# Designing a minibinder for RNA polymerase sigma-70

The target is RNA polymerase subunit sigma-70 from Megasphaera, possibly a single domain of it.

Target sequence: MTAKEFLNQIRRQEKLLRAVERERDQIRADMLNLKGAKLNERVTGTKQSDLSDAYIRLETYEERVNDEWDRLIGLREQGKKLIATVEDADQQTILYDRYINCMSWEEIAVGMHYSWRHTLRVHGAALQNLKDVI

Starting binder sequence: SDDDLDEVEVVLFSAENENDYEPVTVPEPEEGFAELFVDALLRRFSGSSGSFSFYSDELNDEEEPLIAEVFREFGYEVTPTEVLRFEVEPLQ

Predicted structure:
């Protein structure tokens, strides 16, 4: 696995985590709606099994959110060690902002007071200074 | 999620203008899907004649030759010019 491929795993893992968090949040919202329907059950007859199913789904997704966080933290720890091998401070900063902070190229360029072209050149040079992970 | 295709970020540059750049999100050119990637890039520049460059840190090494093959089928040559930077030029 190349250094580039490993560092991109960090970005992919963050995107996955955010997607799972959005789904967990949707399940929480659905459960609040079922609790509202349960409170109206004395009028309408909402089934108890629907609420029980929602609790099971929520617990499953809370565990998954925690698991995906643990995986992200582990990848970030490895990524920080890899990035620390780069001696040039600007190169190290760009790698950190791109892969640990998951910033867009626009955000990085603005923060460093660089043009886009210079940002990408420094980034490319930084990747060449990294050793392959495997 | 329900996405059947992953996406990648690509930064597009005009060959002539240092400030003419644009980040785009396009389908990942996995095996069998490189045409979607190439179509998406060419569609972005379909109104311009000539060459452009692109940069991406999100392409795998295995995806680069797939992209180059499909660009060539569409009448373009892809040349690496700097780390992770590729120039796309019409074939003559």
């Amino acid at each position: 696995m190349t250094a580039k491929e490993f560092l991109n795993q960090i970005r992919r893992q963050e995107k996955l985590l955010r997607a799972v968090e959005r789904e967990r949040d949707q399940i929480r919202a659905d459960m609040l709606n079922l609790k509202g329907a349960k409170l109206n059950e004395r009028v309408t007859g909402t089934k108890q099994s629907d609420l029980s199913d929602a609790y099971i789904r929520l617990e499953t997704y809370e565990e998954r959110v925690n698991d995906e966080w643990d995986r992200l933290i582990g990848l970030r720890e490895q990524g920080k060690k890899l990035i620390a091998t780069v001696e040039d401070a600007d190169q190290q900063t760009i790698l950190y902002d791109r892969y640990i902070n998951c910033m867009s190229w626009e955000e990085i360029a603005v923060g460093m007071h660089y043009s886009w072209r210079h940002t990408l050149r420094v980034h490319g040079a930084a990747l060449q200074n990294l050793k392959d992970v495997i | 999620s329900d996405d059947d295709l992953d996406e990648v970020e690509v930064v597009l540059f005009s060959a002539e203008n240092e400030n003419d750049y644009e980040p785009v999100t396009v389908p990942e050119p996995e095996e069998g899907f490189a045409e979607l990637f190439v179509d998406a890039l060419l569609r972005r520049f379909s109104g311009s004649s000539g060459s452009f460059s692109f940069y991406s840190d999100e392409l795998n090494d295995e995806e680069e030759p797939l992209i180059a093959e499909v660009f060539r089928e569409f009448g373009y040559e892809v040349t690496p010019t700097e780390v992770l930077r590729f120039e796309v030029e019409p074939l003559q």

All structures and effects described here are computed predictions of the interface, not measurements.

## The binder's sheet and its acidic neighbors

What happens with F13M + Y55Q? The binder's Phe13 and Tyr55 both rest against target Leu120, and Tyr55 also hydrogen bonds to that residue's backbone and to target His123. Predicted binding is far weaker than for the starting design, our first incumbent, and the variant has no reliable docked position. Two flexible chains may cover the leucine less well than two rings, though either mutation could be responsible.

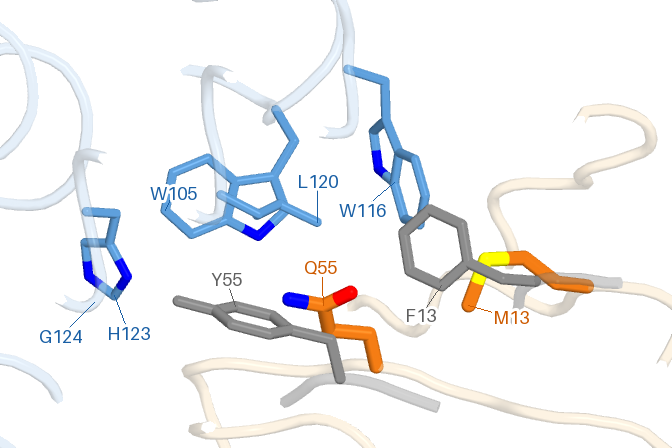
Y55Q and F13M near target Trp116, Leu120 and His123, with old side chains in gray, new ones in orange and target residues in blue. Each close-up shows one of several predicted models, with close polar atoms joined by dashes; a bond that most other predictions lack is treated as absent in the text.

How does E64K + E82Y fare? Binder Glu64 forms a salt bridge with target Lys4, and binder Glu82 forms one with target Arg121. The predicted effect is strongly negative, leaving the binder's placement uncertain. A plausible reason is that both charge pairs disappear, while one lysine is brought toward another.

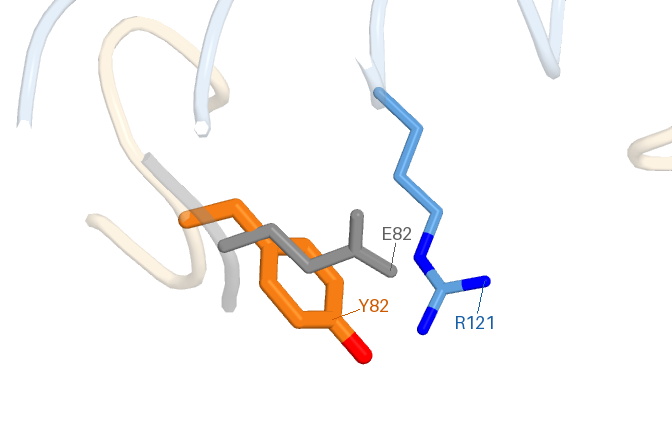
E82Y beside target Arg121.

What about P23M + L59Y? The binder's Pro23 lies against target Trp116, and its Leu59 hydrogen bonds through the backbone to target Lys4. This variant is predicted to bind much more weakly, with no dependable arrangement of the two proteins. Proline's compact ring often sits well on tryptophan, so methionine may be a poor substitute, but the bulky tyrosine could also be at fault.

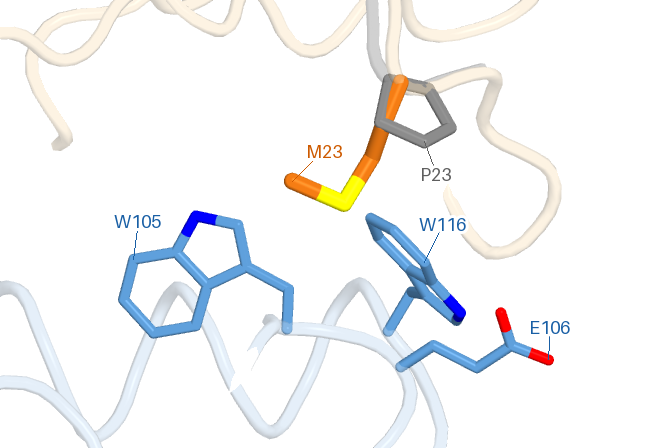
P23M, overlaid on the incumbent's pose, near target Trp105, Glu106 and Trp116.

Where does E9Y + Y55F lead? Binder Glu9 pairs with target Arg98, while binder Tyr55 contacts target Leu120 and His123. Predicted binding falls sharply, and the complex cannot be modelled with confidence. Phenylalanine keeps the ring but lacks the hydroxyl for hydrogen bonding, and tyrosine cannot replace Glu9's charge. Either loss could matter.

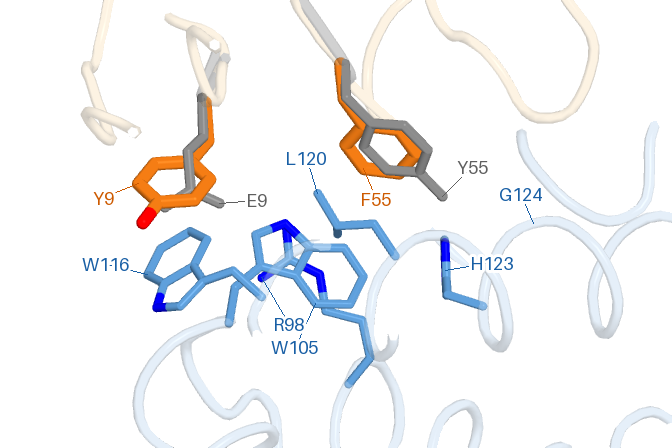
Y55F and E9Y, overlaid on the incumbent's pose, with target Arg98, Leu120 and His123.

And E9K + E58Q? Binder Glu9 and Glu58 share target Arg98 as a salt-bridge partner, and Glu58 also reaches target Arg11 and Lys15. The result is a large negative predicted effect and no trustworthy binding position. Reversing one charge and neutralizing the other probably leaves this positive patch poorly matched.

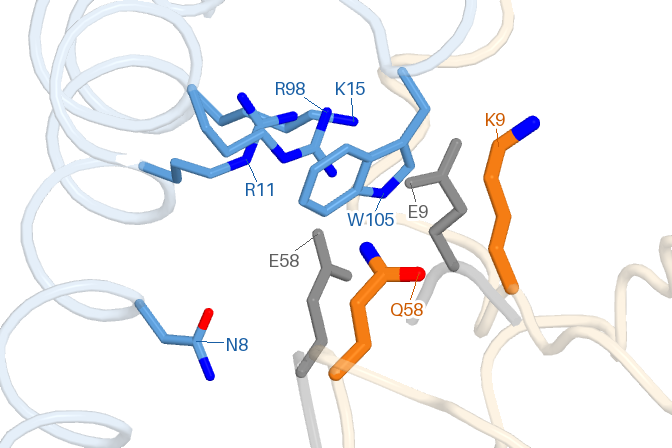
E58Q and E9K near target Arg11, Lys15 and Arg98.

## The loop by target Lys4 and the binder's first strand

What does L59I + Q92D do? The binder's Leu59 meets target Lys4 through its backbone, and Gln92, at the binder's tail, has no lasting target contact. Predicted binding is essentially unchanged, so the incumbent stays. Ile59 keeps the hydrogen bond, Asp92 remains uninvolved, and binder Glu18 gains a packing contact with target Arg117. A backbone interaction can plausibly survive a swap between such similar side chains.

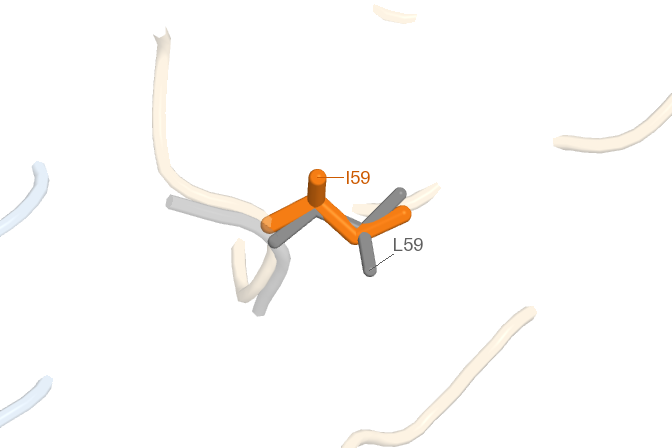
L59I, with no target residue close enough to be drawn.

How does the binder respond to E9V + E64F? Its Glu9 and Glu64 form salt bridges with target Arg98 and Lys4, respectively. Much weaker binding is predicted, without a settled docking arrangement. Hydrophobic side chains offer no counter-charge to these basic residues, which may explain the result.

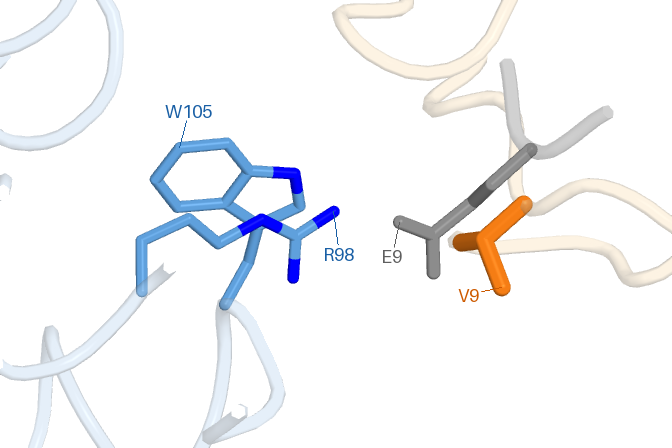
E9V near target Arg98 and Trp105.

What comes of E9R + E28Q? Binder Glu9 pairs with target Arg98, whereas binder Glu28 has no consistent partner in the incumbent. The predicted effect is heavily negative, and the binder's position is unresolved. Arginine facing arginine is the likelier cause, since every variant that replaces Glu9 has fared badly, although each carries a second mutation.

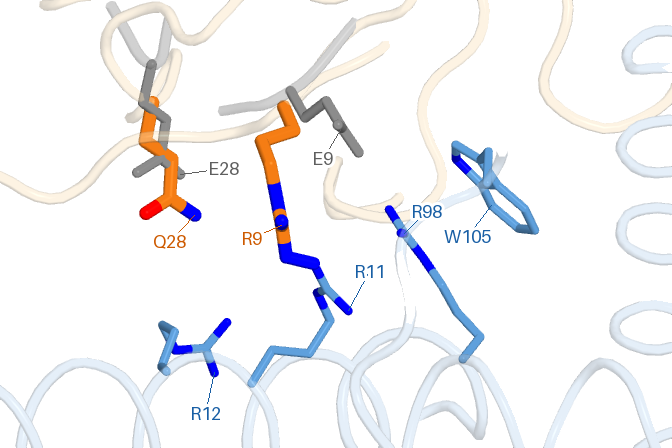
E9R and E28Q near target Arg11, Arg12, Arg98 and Trp105.

## Around target Arg117 and Arg121

What follows from P80E + R85M? Binder Pro80 makes no regular contact with the target, and binder Arg85 sits close to the like charge of target Arg117. Predicted binding is stronger, and this variant becomes the incumbent. Met85 now lies against Arg117, while Glu80 finds no lasting partner. Relief of repulsion is a likely explanation, but the added acid could also help near this basic surface.

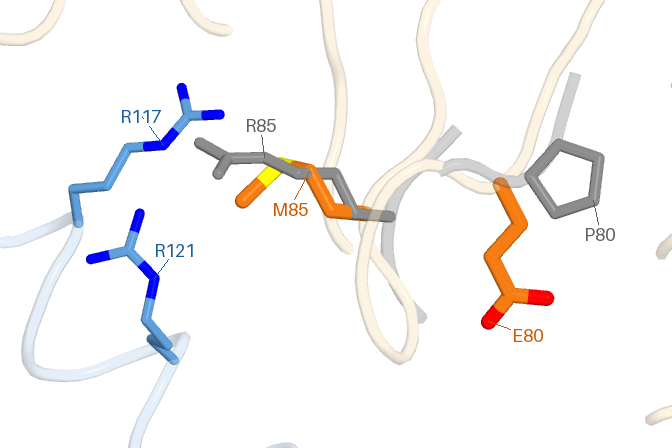
R85M and P80E with target Arg117 and Arg121.

How does E62R + E82K compare? Binder Glu62 is near the like-charged target Glu5, and in the new incumbent binder Glu82 bridges both target Arg117 and Arg121, also nestling against the latter. The predicted effect is negative. Arg62 has no stable contact, Lys82 sits near the positive Arg121, and binder Asp57 loses its backbone hydrogen bond to target Asn8. Trading two salt bridges for repulsion probably outweighs any relief at position 62.

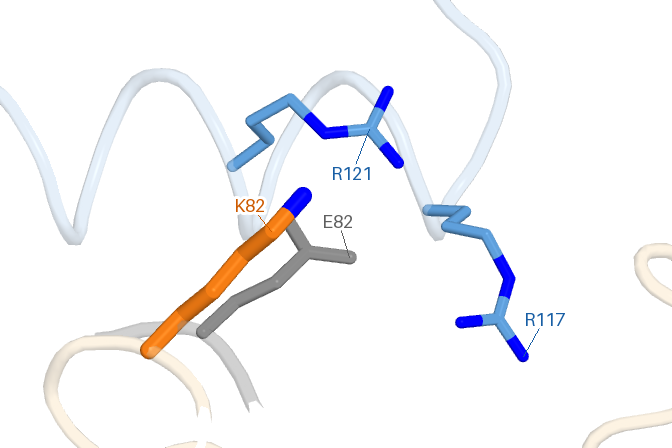
E82K beside target Arg117 and Arg121.

## The Trp116 contact and positions outside the interface

What is the effect of D4E + Y21Q? Binder Asp4 has no persistent target contact, while binder Tyr21 both leans on target Trp116 and hydrogen bonds to it. The predicted effect is positive, and the variant takes over as incumbent, carrying P80E + R85M with it. Gln21 still touches Trp116 without the hydrogen bond, Glu4 stays unengaged, and binder Val11 gains contact with target Trp105. The smaller residue at 21 may let the sheet settle closer, though the two mutations are not tested separately.

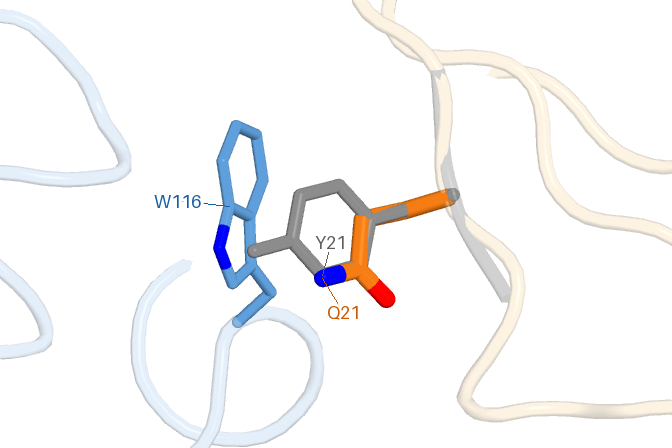
Y21Q beside target Trp116.

What happens with S46P + F71Y? Neither Ser46, in a binder loop, nor Phe71, in a binder helix, is in regular contact with the target. Predicted binding stays about level, and the mutations are not kept. The new residues also remain out of contact, which probably accounts for the neutral result, although binder Phe13 picks up a contact with target Trp116.

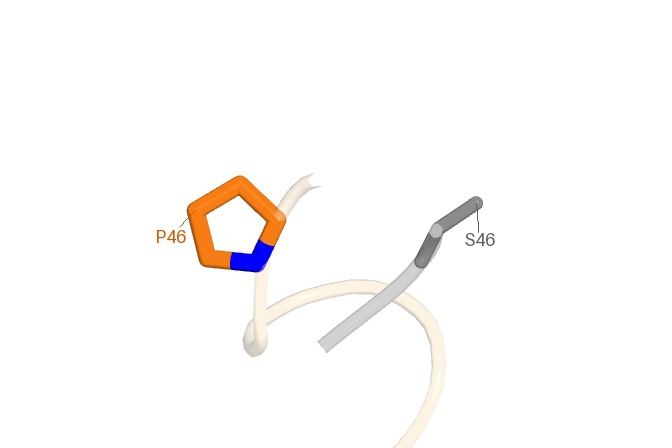
S46P, with the earlier binder overlaid on the new pose and no target residue near enough to show.

## The acidic loop and the sheet's edge

How does D57E + M85Q turn out? Binder Asp57 forms a salt bridge with target Arg98, hydrogen bonds to target Tyr99, rests on target His123 and reaches target Asn8 through its backbone. Binder Met85 only grazes target Arg117 in this incumbent. Predicted binding is far weaker.

Glu57 keeps most of these contacts but touches Tyr99 without hydrogen bonding. Gln85 hydrogen bonds to Arg117, and binder Glu9 gains a salt bridge with target Arg11. However, binder Glu58 loses its bridge to Arg98, and binder Asp61 and Glu64 both lose theirs to target Lys4. One extra methylene at 57 may displace the loop and the helix after it, though a contribution from M85Q cannot be excluded.

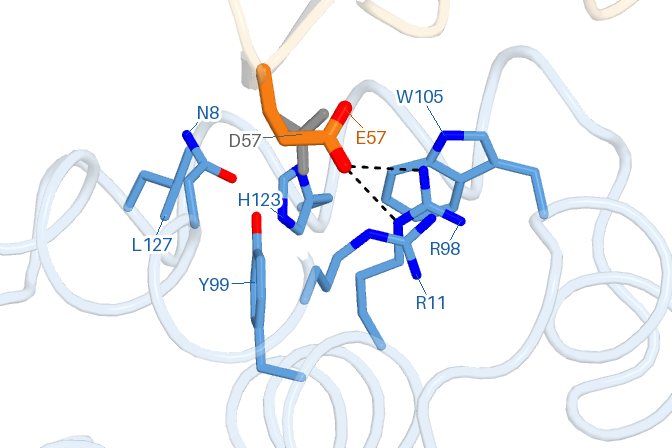
D57E among target Asn8, Arg98, Tyr99 and His123.

What about E58K + E82K? Binder Glu58 pairs with target Arg11, Lys15 and Arg98, and binder Glu82 with target Arg121. The predicted effect is severely negative, and no credible complex emerges. Lysines at both sites would probably turn attraction into repulsion.

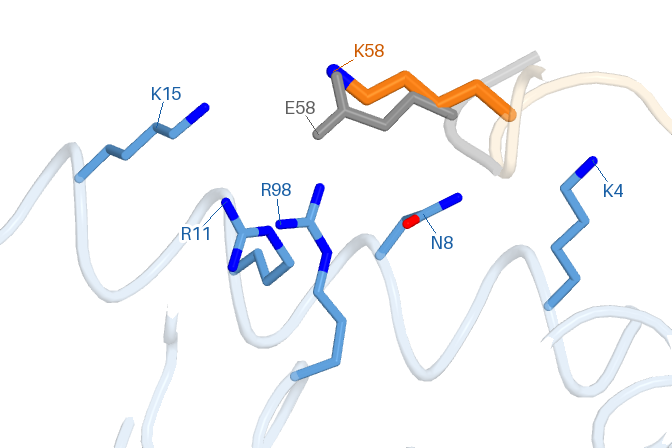
E58K near target Arg11, Lys15 and Arg98.

Where does V8E + P23V leave the design? Binder Val8 brushes target Arg12, and binder Pro23 sits against target Trp116. Predicted binding drops steeply, with the binder's location left in doubt. An acid near Arg12 would seem suitable, so losing proline is a reasonable suspect, but glutamate might also unsettle the binder's first strand.

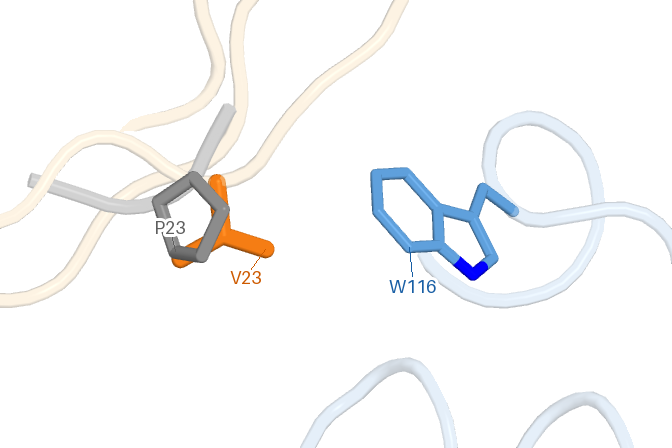
P23V beside target Trp116.

How does P23L + E82Q fare? The binder's Pro23 contacts target Trp116, and its Glu82 pairs with target Arg121. Far weaker binding is predicted, again without a reliable docked structure. Methionine, valine and leucine at 23 have each accompanied a large loss, suggesting that hydrophobicity alone does not replace proline's shape. Here, removing Glu82's charge could contribute as well.

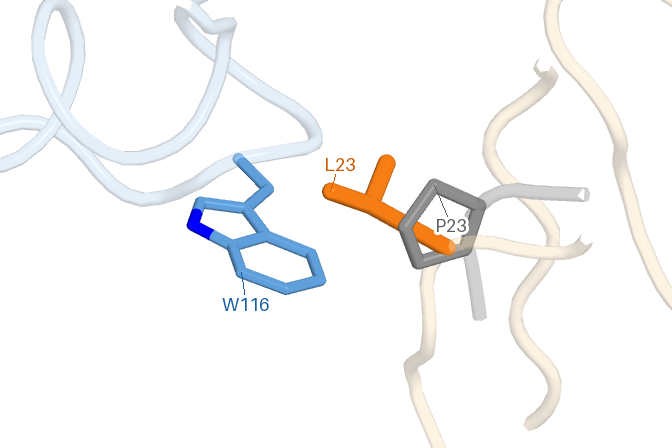
P23L beside target Trp116.

## What this target wants from a binder

The best design overall carries D4E + Y21Q + P80E + R85M. Its predicted binding is stronger than that of the starting design, and its interface is modelled with confidence.

Final binder sequence: SDDELDEVEVVLFSAENENDQEPVTVPEPEEGFAELFVDALLRRFSGSSGSFSFYSDELNDEEEPLIAEVFREFGYEVTETEVLMFEVEPLQ

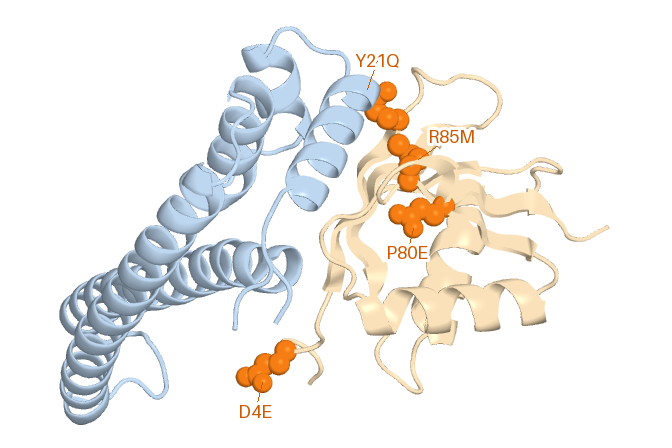
The final complex, with the target in pale blue, the binder in pale orange and the side chains that differ from the start as orange spheres.

The predictions favor acidic side chains facing the target's basic residues. Binder Glu9, Asp57 and Glu58 gather around target Arg98, with Glu58 also reaching Arg11 and Lys15. Binder Asp61 and Glu64 meet target Lys4, binder Glu82 meets target Arg121, and in the final model binder Glu28 pairs with target Arg12. Length appears to matter along with charge, with the short aspartate preferred at 57.

They also favor close packing over target Trp105, Trp116 and Leu120, supplied by the binder's Val11, Phe13, Pro23 and Tyr55, whose hydroxyl can also hydrogen bond to target His123. Glutamine at binder position 21 and an uncharged methionine at 85, opposite target Arg117, both belong to variants with stronger predicted binding.

The changes to avoid, by these predictions, are neutralizing or reversing the acids at binder positions 9, 58, 64 and 82, lengthening Asp57, and replacing Pro23 or Tyr55. Because the mutations all come in pairs, these patterns are firmer than the verdict on any single one.